Engineer: What surface of the target does this nanobody cover?

Analyst: A mostly helical patch on a bacterial type II haloacid dehalogenase, extending onto a strand and nearby loops. It mixes many acidic side chains with leucine, methionine and valine. All structures and binding outcomes here are computed, and none is measured.

Engineer: The target sequence is: MIKALVFDAYGTLFDVHSVGKECNEIFPNKGDEISQSWRKKQLEYFFLRQLMERYKPFDEITKDALNYACKENGVELSEENEERLMNAYLELELFEEVESVLKELSEKKLVVFSNGSVNMIEPLVEQSSINEYIDEVISADEIKQYKPTPAAYNHALERLDVKREEVLFMSSNPWDITGAKSFGFNTAWINRKELVAEELNIQPDSVYSDLSGIREWK

The starting nanobody is: EVQLVESGGGLVQPGGSLRLSCAASGVTPFIKEVGWFRQAPGKGREFVATHRRFLGKVRTNYADSVKGRFTISRDNAGNSVYLQMNSLRAEDTAVYYCLFELYYPFSSAKSIEYWGQGTQVTVSS

Predicted starting complex, target first:
Amino acid sequence: MIKALVFDAYGTLFDVHSVGKECNEIFPNKGDEISQSWRKKQLEYFFLRQLMERYKPFDEITKDALNYACKENGVELSEENEERLMNAYLELELFEEVESVLKELSEKKLVVFSNGSVNMIEPLVEQSSINEYIDEVISADEIKQYKPTPAAYNHALERLDVKREEVLFMSSNPWDITGAKSFGFNTAWINRKELVAEELNIQPDSVYSDLSGIREWK
Amino acid sequence: EVQLVESGGGLVQPGGSLRLSCAASGVTPFIKEVGWFRQAPGKGREFVATHRRFLGKVRTNYADSVKGRFTISRDNAGNSVYLQMNSLRAEDTAVYYCLFELYYPFSSAKSIEYWGQGTQVTVSS
């Protein structure tokens, strides 16, 4: 029986595309390229930091990735615009169905578990319309271990005080869903972009195009 | 620019009530904590009450000297904070200051405390 619903944040509950609009306002004609490079390097850098055992928190990684994306595209990044773009990460829009689905499931324990540092993820959730439905926000930064390490998922599990098999974990990120399944959580891949399944030989328990499908799990 | 404007102070008799208000403008998107402090003549500034809201859950704290008599609250938008003061005593006479602690996640300081100019409360017969 599922006792806790655990949600990834970026790309799962919150649409990171919102940042692209801000990028286009600051860097006309280059905002999309910068935004895409920024997200790509953000992911690459936290994997590398984890692999190299040279941990750096997600807010700092996000800044480093932004600087790379701007240099790659030949633009200068002022301190003012850096702060403006970083603050956009605190004001991401929810995906359309998220609020209604979480409200409907609010009698269950609803938890956000993110690689985002505390200073990023807590303000984001607090400012959103779903804050009243979320019982807990858990950051991988608290133990300086990024998802998809087993230590990261164990940290979330210990905070939940439930059994591993009593967790349903939701993520749009294939690497995250693979890591969670490998750790032993029940998993629902929220495949918003209709991506091809990963060739890692670890399959999610369910796949949905958006969060609406998780209602099946009660 | 952050601006805090207190109002609602005045002269009141012992046992009376006052409601203090503090309106904030120029606030950034994240308010970490709000509160009230007071300073009586010849004394240091002392804690009265705080209010923190996170994930729809409210945590309030009160100085022992005001528990059961004072109530801190916030409007839905969170830009105004109130202090309902009941059963006032002579020792409650002080200048009352509101506090807004704003969170700036990406600044070096992380958070900054902003204080109002103060509003005088005088409890006297």

Numbering is sequential along each chain, with no antibody scheme. How do they meet?

Analyst: In the binder's CDR1, F30 rests on target P123, E126 and Q127. In CDR2, F54 lies against target E122 and E126, while L55 reaches target N131, E136 and V137. CDR3 contributes Y103, P105 and F106, which cover target N119, L90 and their surroundings.

Engineer: What does K110G in CDR3 do?

Analyst: It is predicted to improve binding, and this candidate becomes the parent. Lysine and glycine alike only graze target N119, so the changes lie elsewhere. Binder R52 gains a salt bridge and Y103 a hydrogen bond, both to target E122, and binder F54 reaches target V137. Binder P105 and F106 lose some packing. Glycine's flexibility may let the loops settle differently.

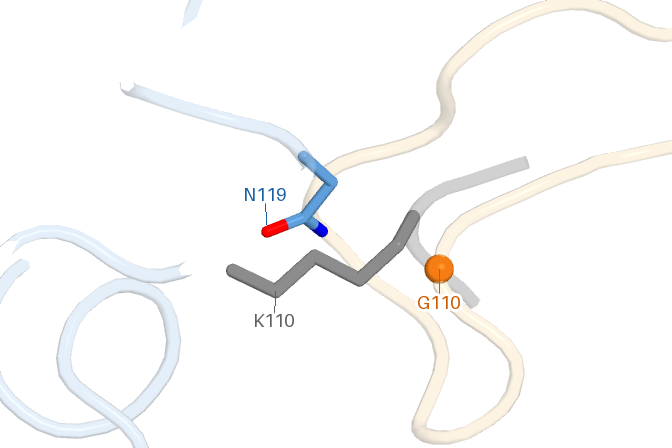
K110G near target N119, with the old binder laid onto the new pose, the old side chain gray, the new residue orange and the target blue. The close-ups each come from a single predicted structure, whose polar contacts are dashed; some don't hold up in repeat predictions, and the text doesn't count them.

Engineer: And P105L, in the same loop?

Analyst: Predicted affinity increases, so the replacement is kept. The parent's proline only brushes target D59, N87 and N119. Leucine nestles against target M86, L90, N119 and M120, and makes a backbone hydrogen bond to target K63. A longer nonpolar side chain plausibly suits this largely hydrophobic patch, and removing the proline ring may also free the backbone.

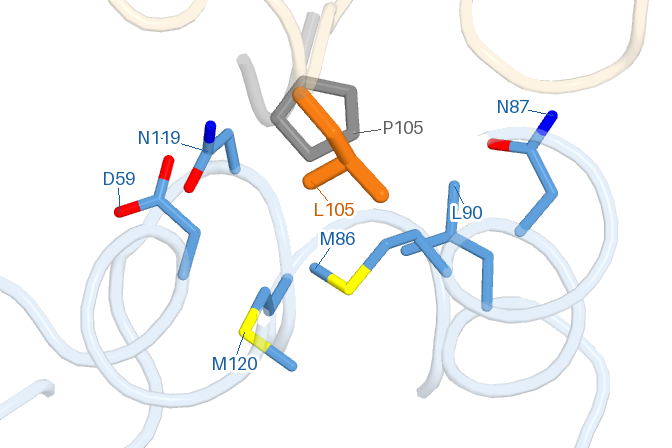
P105L with target M86, L90, N119 and M120 among the surrounding residues.

Engineer: How does Y104V+F106G fare, on either side of that leucine?

Analyst: Predicted binding is about the same, and the parent stays. Binder position 104 keeps its backbone hydrogen bond to target N119. Glycine gives up the phenylalanine's packing on target K63, E82, E83 and M86, but gains a backbone hydrogen bond to target D59. Binder K57 loses its hydrogen bond to the backbone of target D135. Neither ring appears essential, though the effects could offset each other.

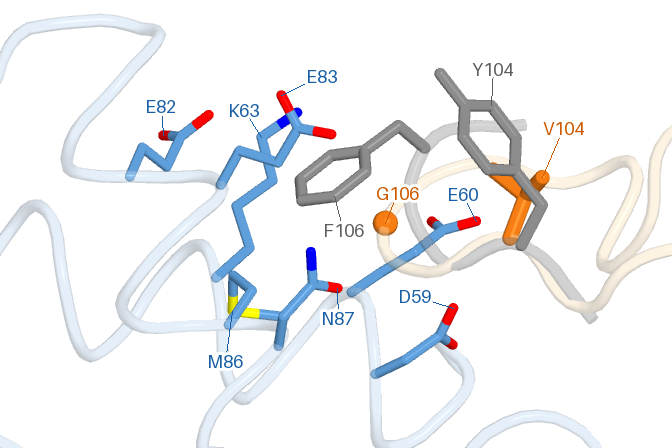
Y104V+F106G with target residues including D59, K63, E82, E83 and M86.

Engineer: What about Y103L+L105N in CDR3?

Analyst: That candidate is a poorer predicted binder and is dropped. L103 touches target V118, N119 and P123, but lacks tyrosine's hydrogen bond to target E122. N105 bonds to target N87 and still meets L90, while losing the contacts with K63, M86, N119 and M120. New salt bridges from binder K32 and K57, to target E122 and D135 respectively, apparently cannot compensate. The missing hydroxyl, the reduced nonpolar contact or both could be responsible.

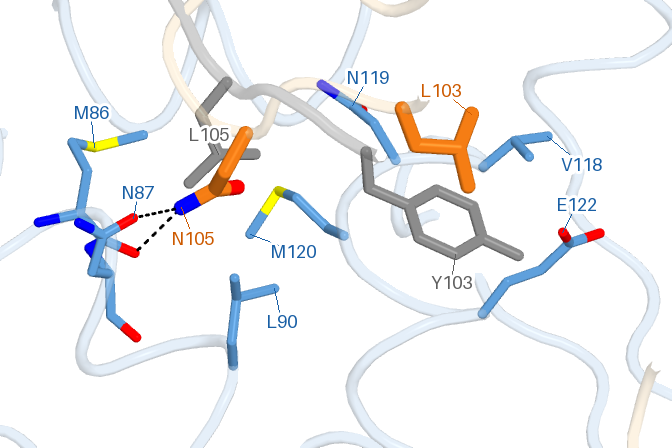
Y103L+L105N with target residues including N87, L90, N119 and E122.

Engineer: Suppose the loop carries L105K+F106L?

Analyst: The pair is expected to hurt, so the parent stands. Neither new residue holds a lasting contact, whereas both old ones lie against target M86 and its neighbours. Binder Y104 picks up target L90 but loses its backbone bond to target N119. A charge at the hydrophobic patch is the likelier cause, since position 106 accepts glycine in another candidate, but the lysine is not isolated.

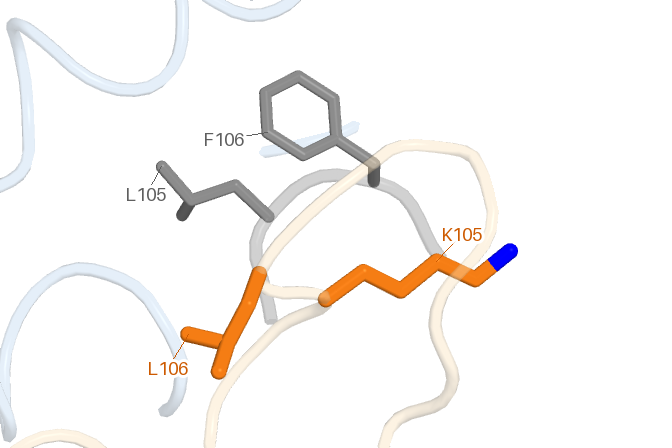
L105K+F106L, with the old binder laid onto the new pose and no target residue close enough to draw.

Engineer: What happens with F30Y in CDR1?

Analyst: The calculation has no real preference, and F30 stays. In the parent, that ring rests on target L90. Tyrosine adds target P123 and Q127, plus a hydrogen bond to target E91, while binder F106 shifts from target E83 toward D59. The new bond may only repay the cost of taking polar groups out of water.

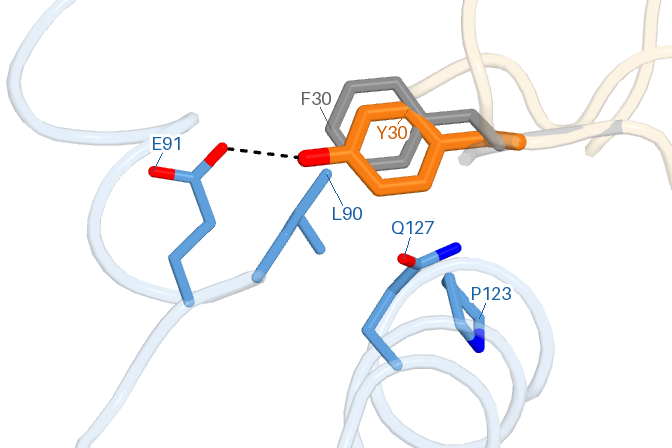
F30Y with target L90, E91, P123 and Q127.

Engineer: And S107T in CDR3?

Analyst: Predicted affinity is essentially unchanged, and serine remains. Neither side chain makes a persistent target contact, so the added methyl group probably has little to do. Binder F106 trades target E83 for D59 and E60, and binder K57 loses its bond to target D135, with no evident net effect.

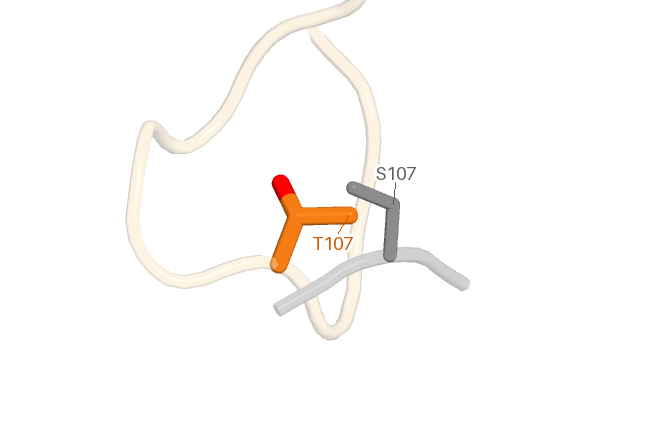
S107T, with no target residue near enough to show.

Engineer: What does F54H+L55N do in CDR2?

Analyst: It is strongly disfavored by the calculation and is discarded. In the parent, F54 lies across target E122, E126 and V137. Binder L55 makes a backbone hydrogen bond to target E126 and fits against N131, I134, E136 and V137. The candidate cannot be placed reliably on the target, so its contacts are unknown. Making both residues more polar probably removes a hydrophobic anchor, though their shares cannot be separated.

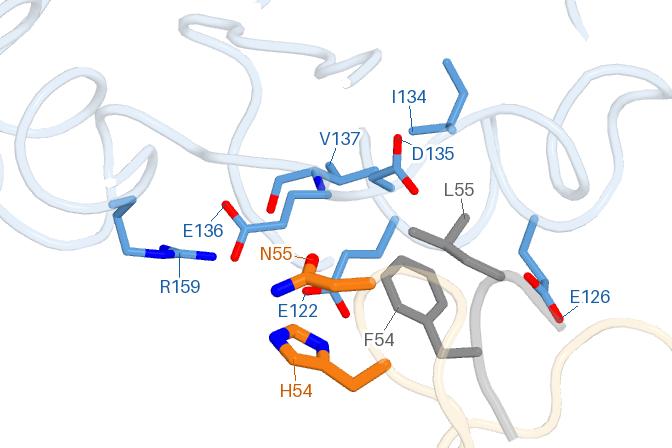
F54H+L55N laid onto the parent's pose, with target residues including E122, E126, I134 and V137.

Engineer: How about the neighbouring R53T?

Analyst: It is neutral in the prediction and is not carried forward. Arginine and threonine both just skim target E126, and binder K57 loses its bond to target D135. Being near an acidic residue seems insufficient to make this positive charge useful.

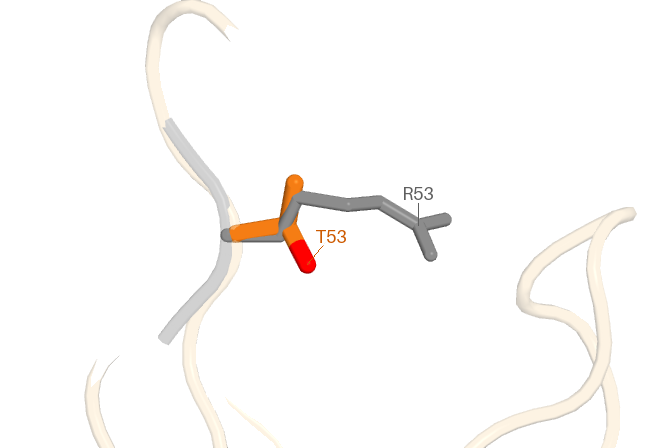
R53T, with no target residue within drawing range.

Engineer: What comes of P29K+Y104V, across CDR1 and CDR3?

Analyst: This candidate is a better predicted binder and becomes the parent. Binder position 29 has no stable contact before or after, and V104 retains the backbone bond to target N119. Binder F106 leaves target E83 for D59 and E60, adding a backbone hydrogen bond to D59. Binder L105 loses target L90, and binder K57 its bond to target D135. Similar shifts occur in neutral candidates, so the contacts do not explain the gain. Lysine might complement the acidic surface from a distance, but neither replacement can take the credit alone.

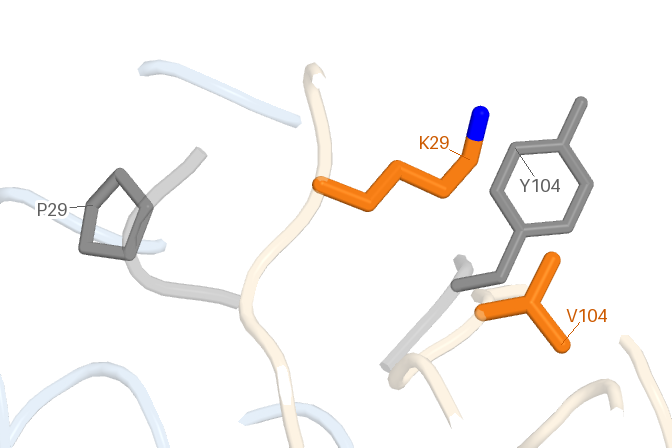
P29K+Y104V, with no target residue close enough to appear.

Engineer: What about K57N in CDR2?

Analyst: Predicted binding holds level, so lysine stays. In this parent it only grazes target D135, and asparagine has no sustained contact. There seems to be little to lose.

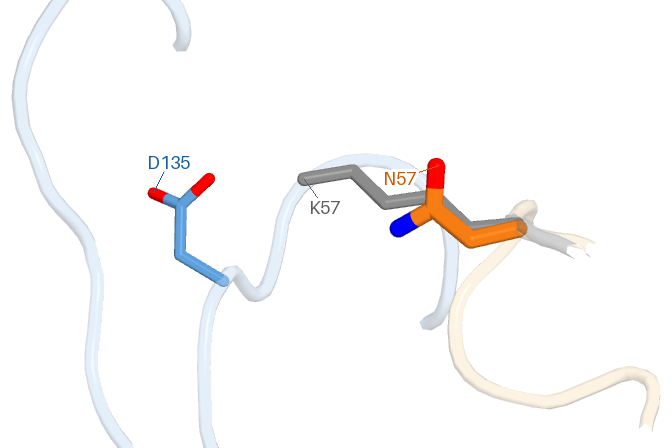
K57N beside target D135.

Engineer: How does S107T fare on this parent?

Analyst: It is again expected neither to help nor to hurt, and is left out. Serine lightly touches target D59 and N119, and threonine only D59, consistent with a position at the rim of the interface.

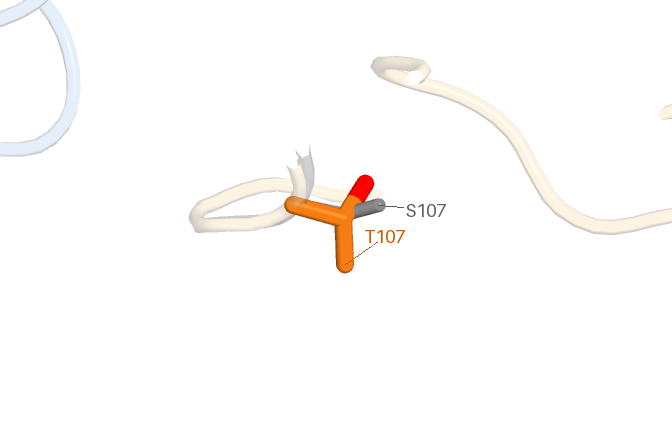
S107T, with no target residue near enough to draw.

Engineer: And F54Y in CDR2?

Analyst: Computed affinity is about the same, and the parent is retained. Tyrosine keeps target E122 and E126 but loses V137. Binder L55 loses target N131, while binder K29 gains a salt bridge to target E83. The ring may preserve enough packing along the glutamate side chains to make the hydroxyl tolerable.

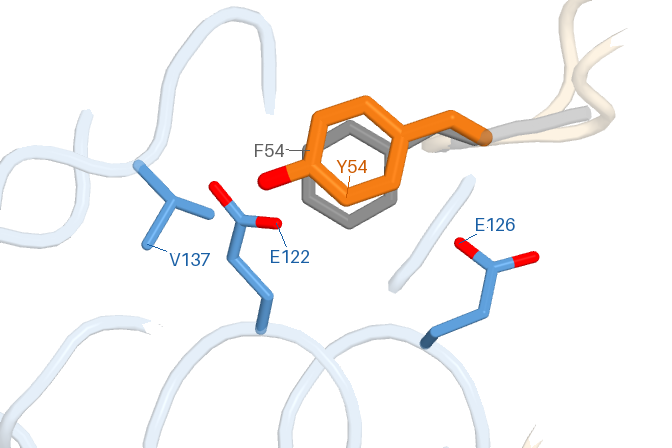
F54Y with target E122, E126 and V137.

Engineer: What does F54M do?

Analyst: It is predicted to impair binding, so phenylalanine stays. Methionine keeps target E122 but loses both E126 and V137. Binder L55 again loses target N131, which instead forms a backbone hydrogen bond with binder G56. Since tyrosine also gives up target V137 without a net penalty, the likelier need is a broad, flat ring spanning both glutamates, which a flexible nonpolar chain does not supply.

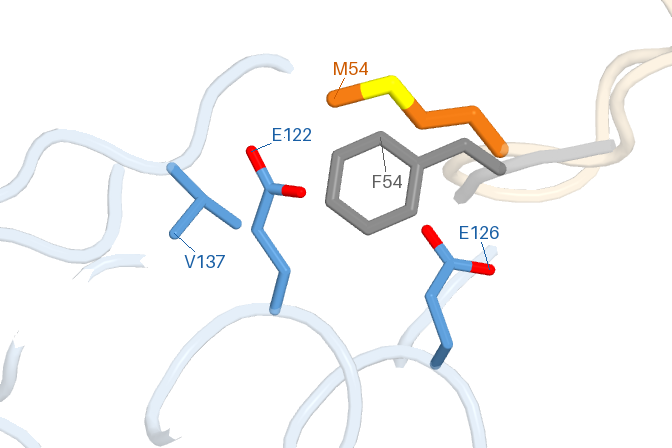
F54M with target E122, E126 and V137.

Engineer: Which design comes out best overall?

Analyst: The one carrying P29K+Y104V+P105L+K110G. It is a far better predicted binder than the start, and its interface is modelled with confidence.

Its sequence is: EVQLVESGGGLVQPGGSLRLSCAASGVTKFIKEVGWFRQAPGKGREFVATHRRFLGKVRTNYADSVKGRFTISRDNAGNSVYLQMNSLRAEDTAVYYCLFELYVLFSSAGSIEYWGQGTQVTVSS

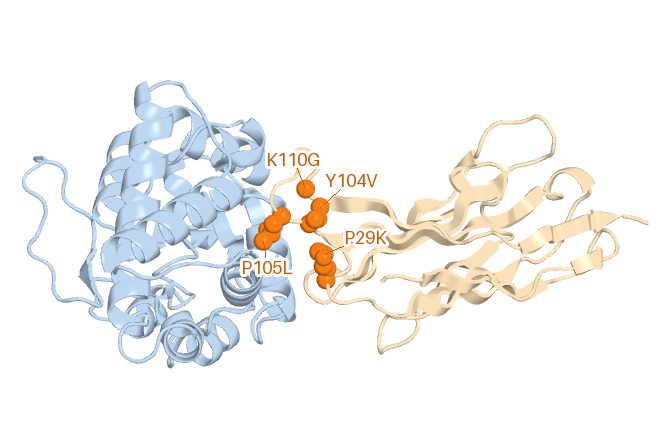
The final complex, with the target pale blue, the binder pale orange and side chains that differ from the start as orange spheres.

Engineer: So what does this target want from a binder?

Analyst: The predictions favor nonpolar packing supported by well-placed polar bonds. In CDR2, that means an aromatic ring at 54 over target E122 and E126, with leucine at 55 against target I134 and V137. In CDR3, they favor leucine at 105 near target M86 and N119, and glycine at 110. Binder R52 and Y103 engage target E122, and binder F30 covers target L90 and P123, where tyrosine serves about equally.

Binder position 104 bonds to target N119 through the backbone, with valine favored in combination with K29. Binder positions 53, 57 and 107 tolerate the replacements tried, and 106 may not need its ring. The changes to avoid are methionine at 54, polar residues at 54 and 55 together and, on the evidence of paired replacements, a polar or charged residue at 105 or loss of the tyrosine at 103.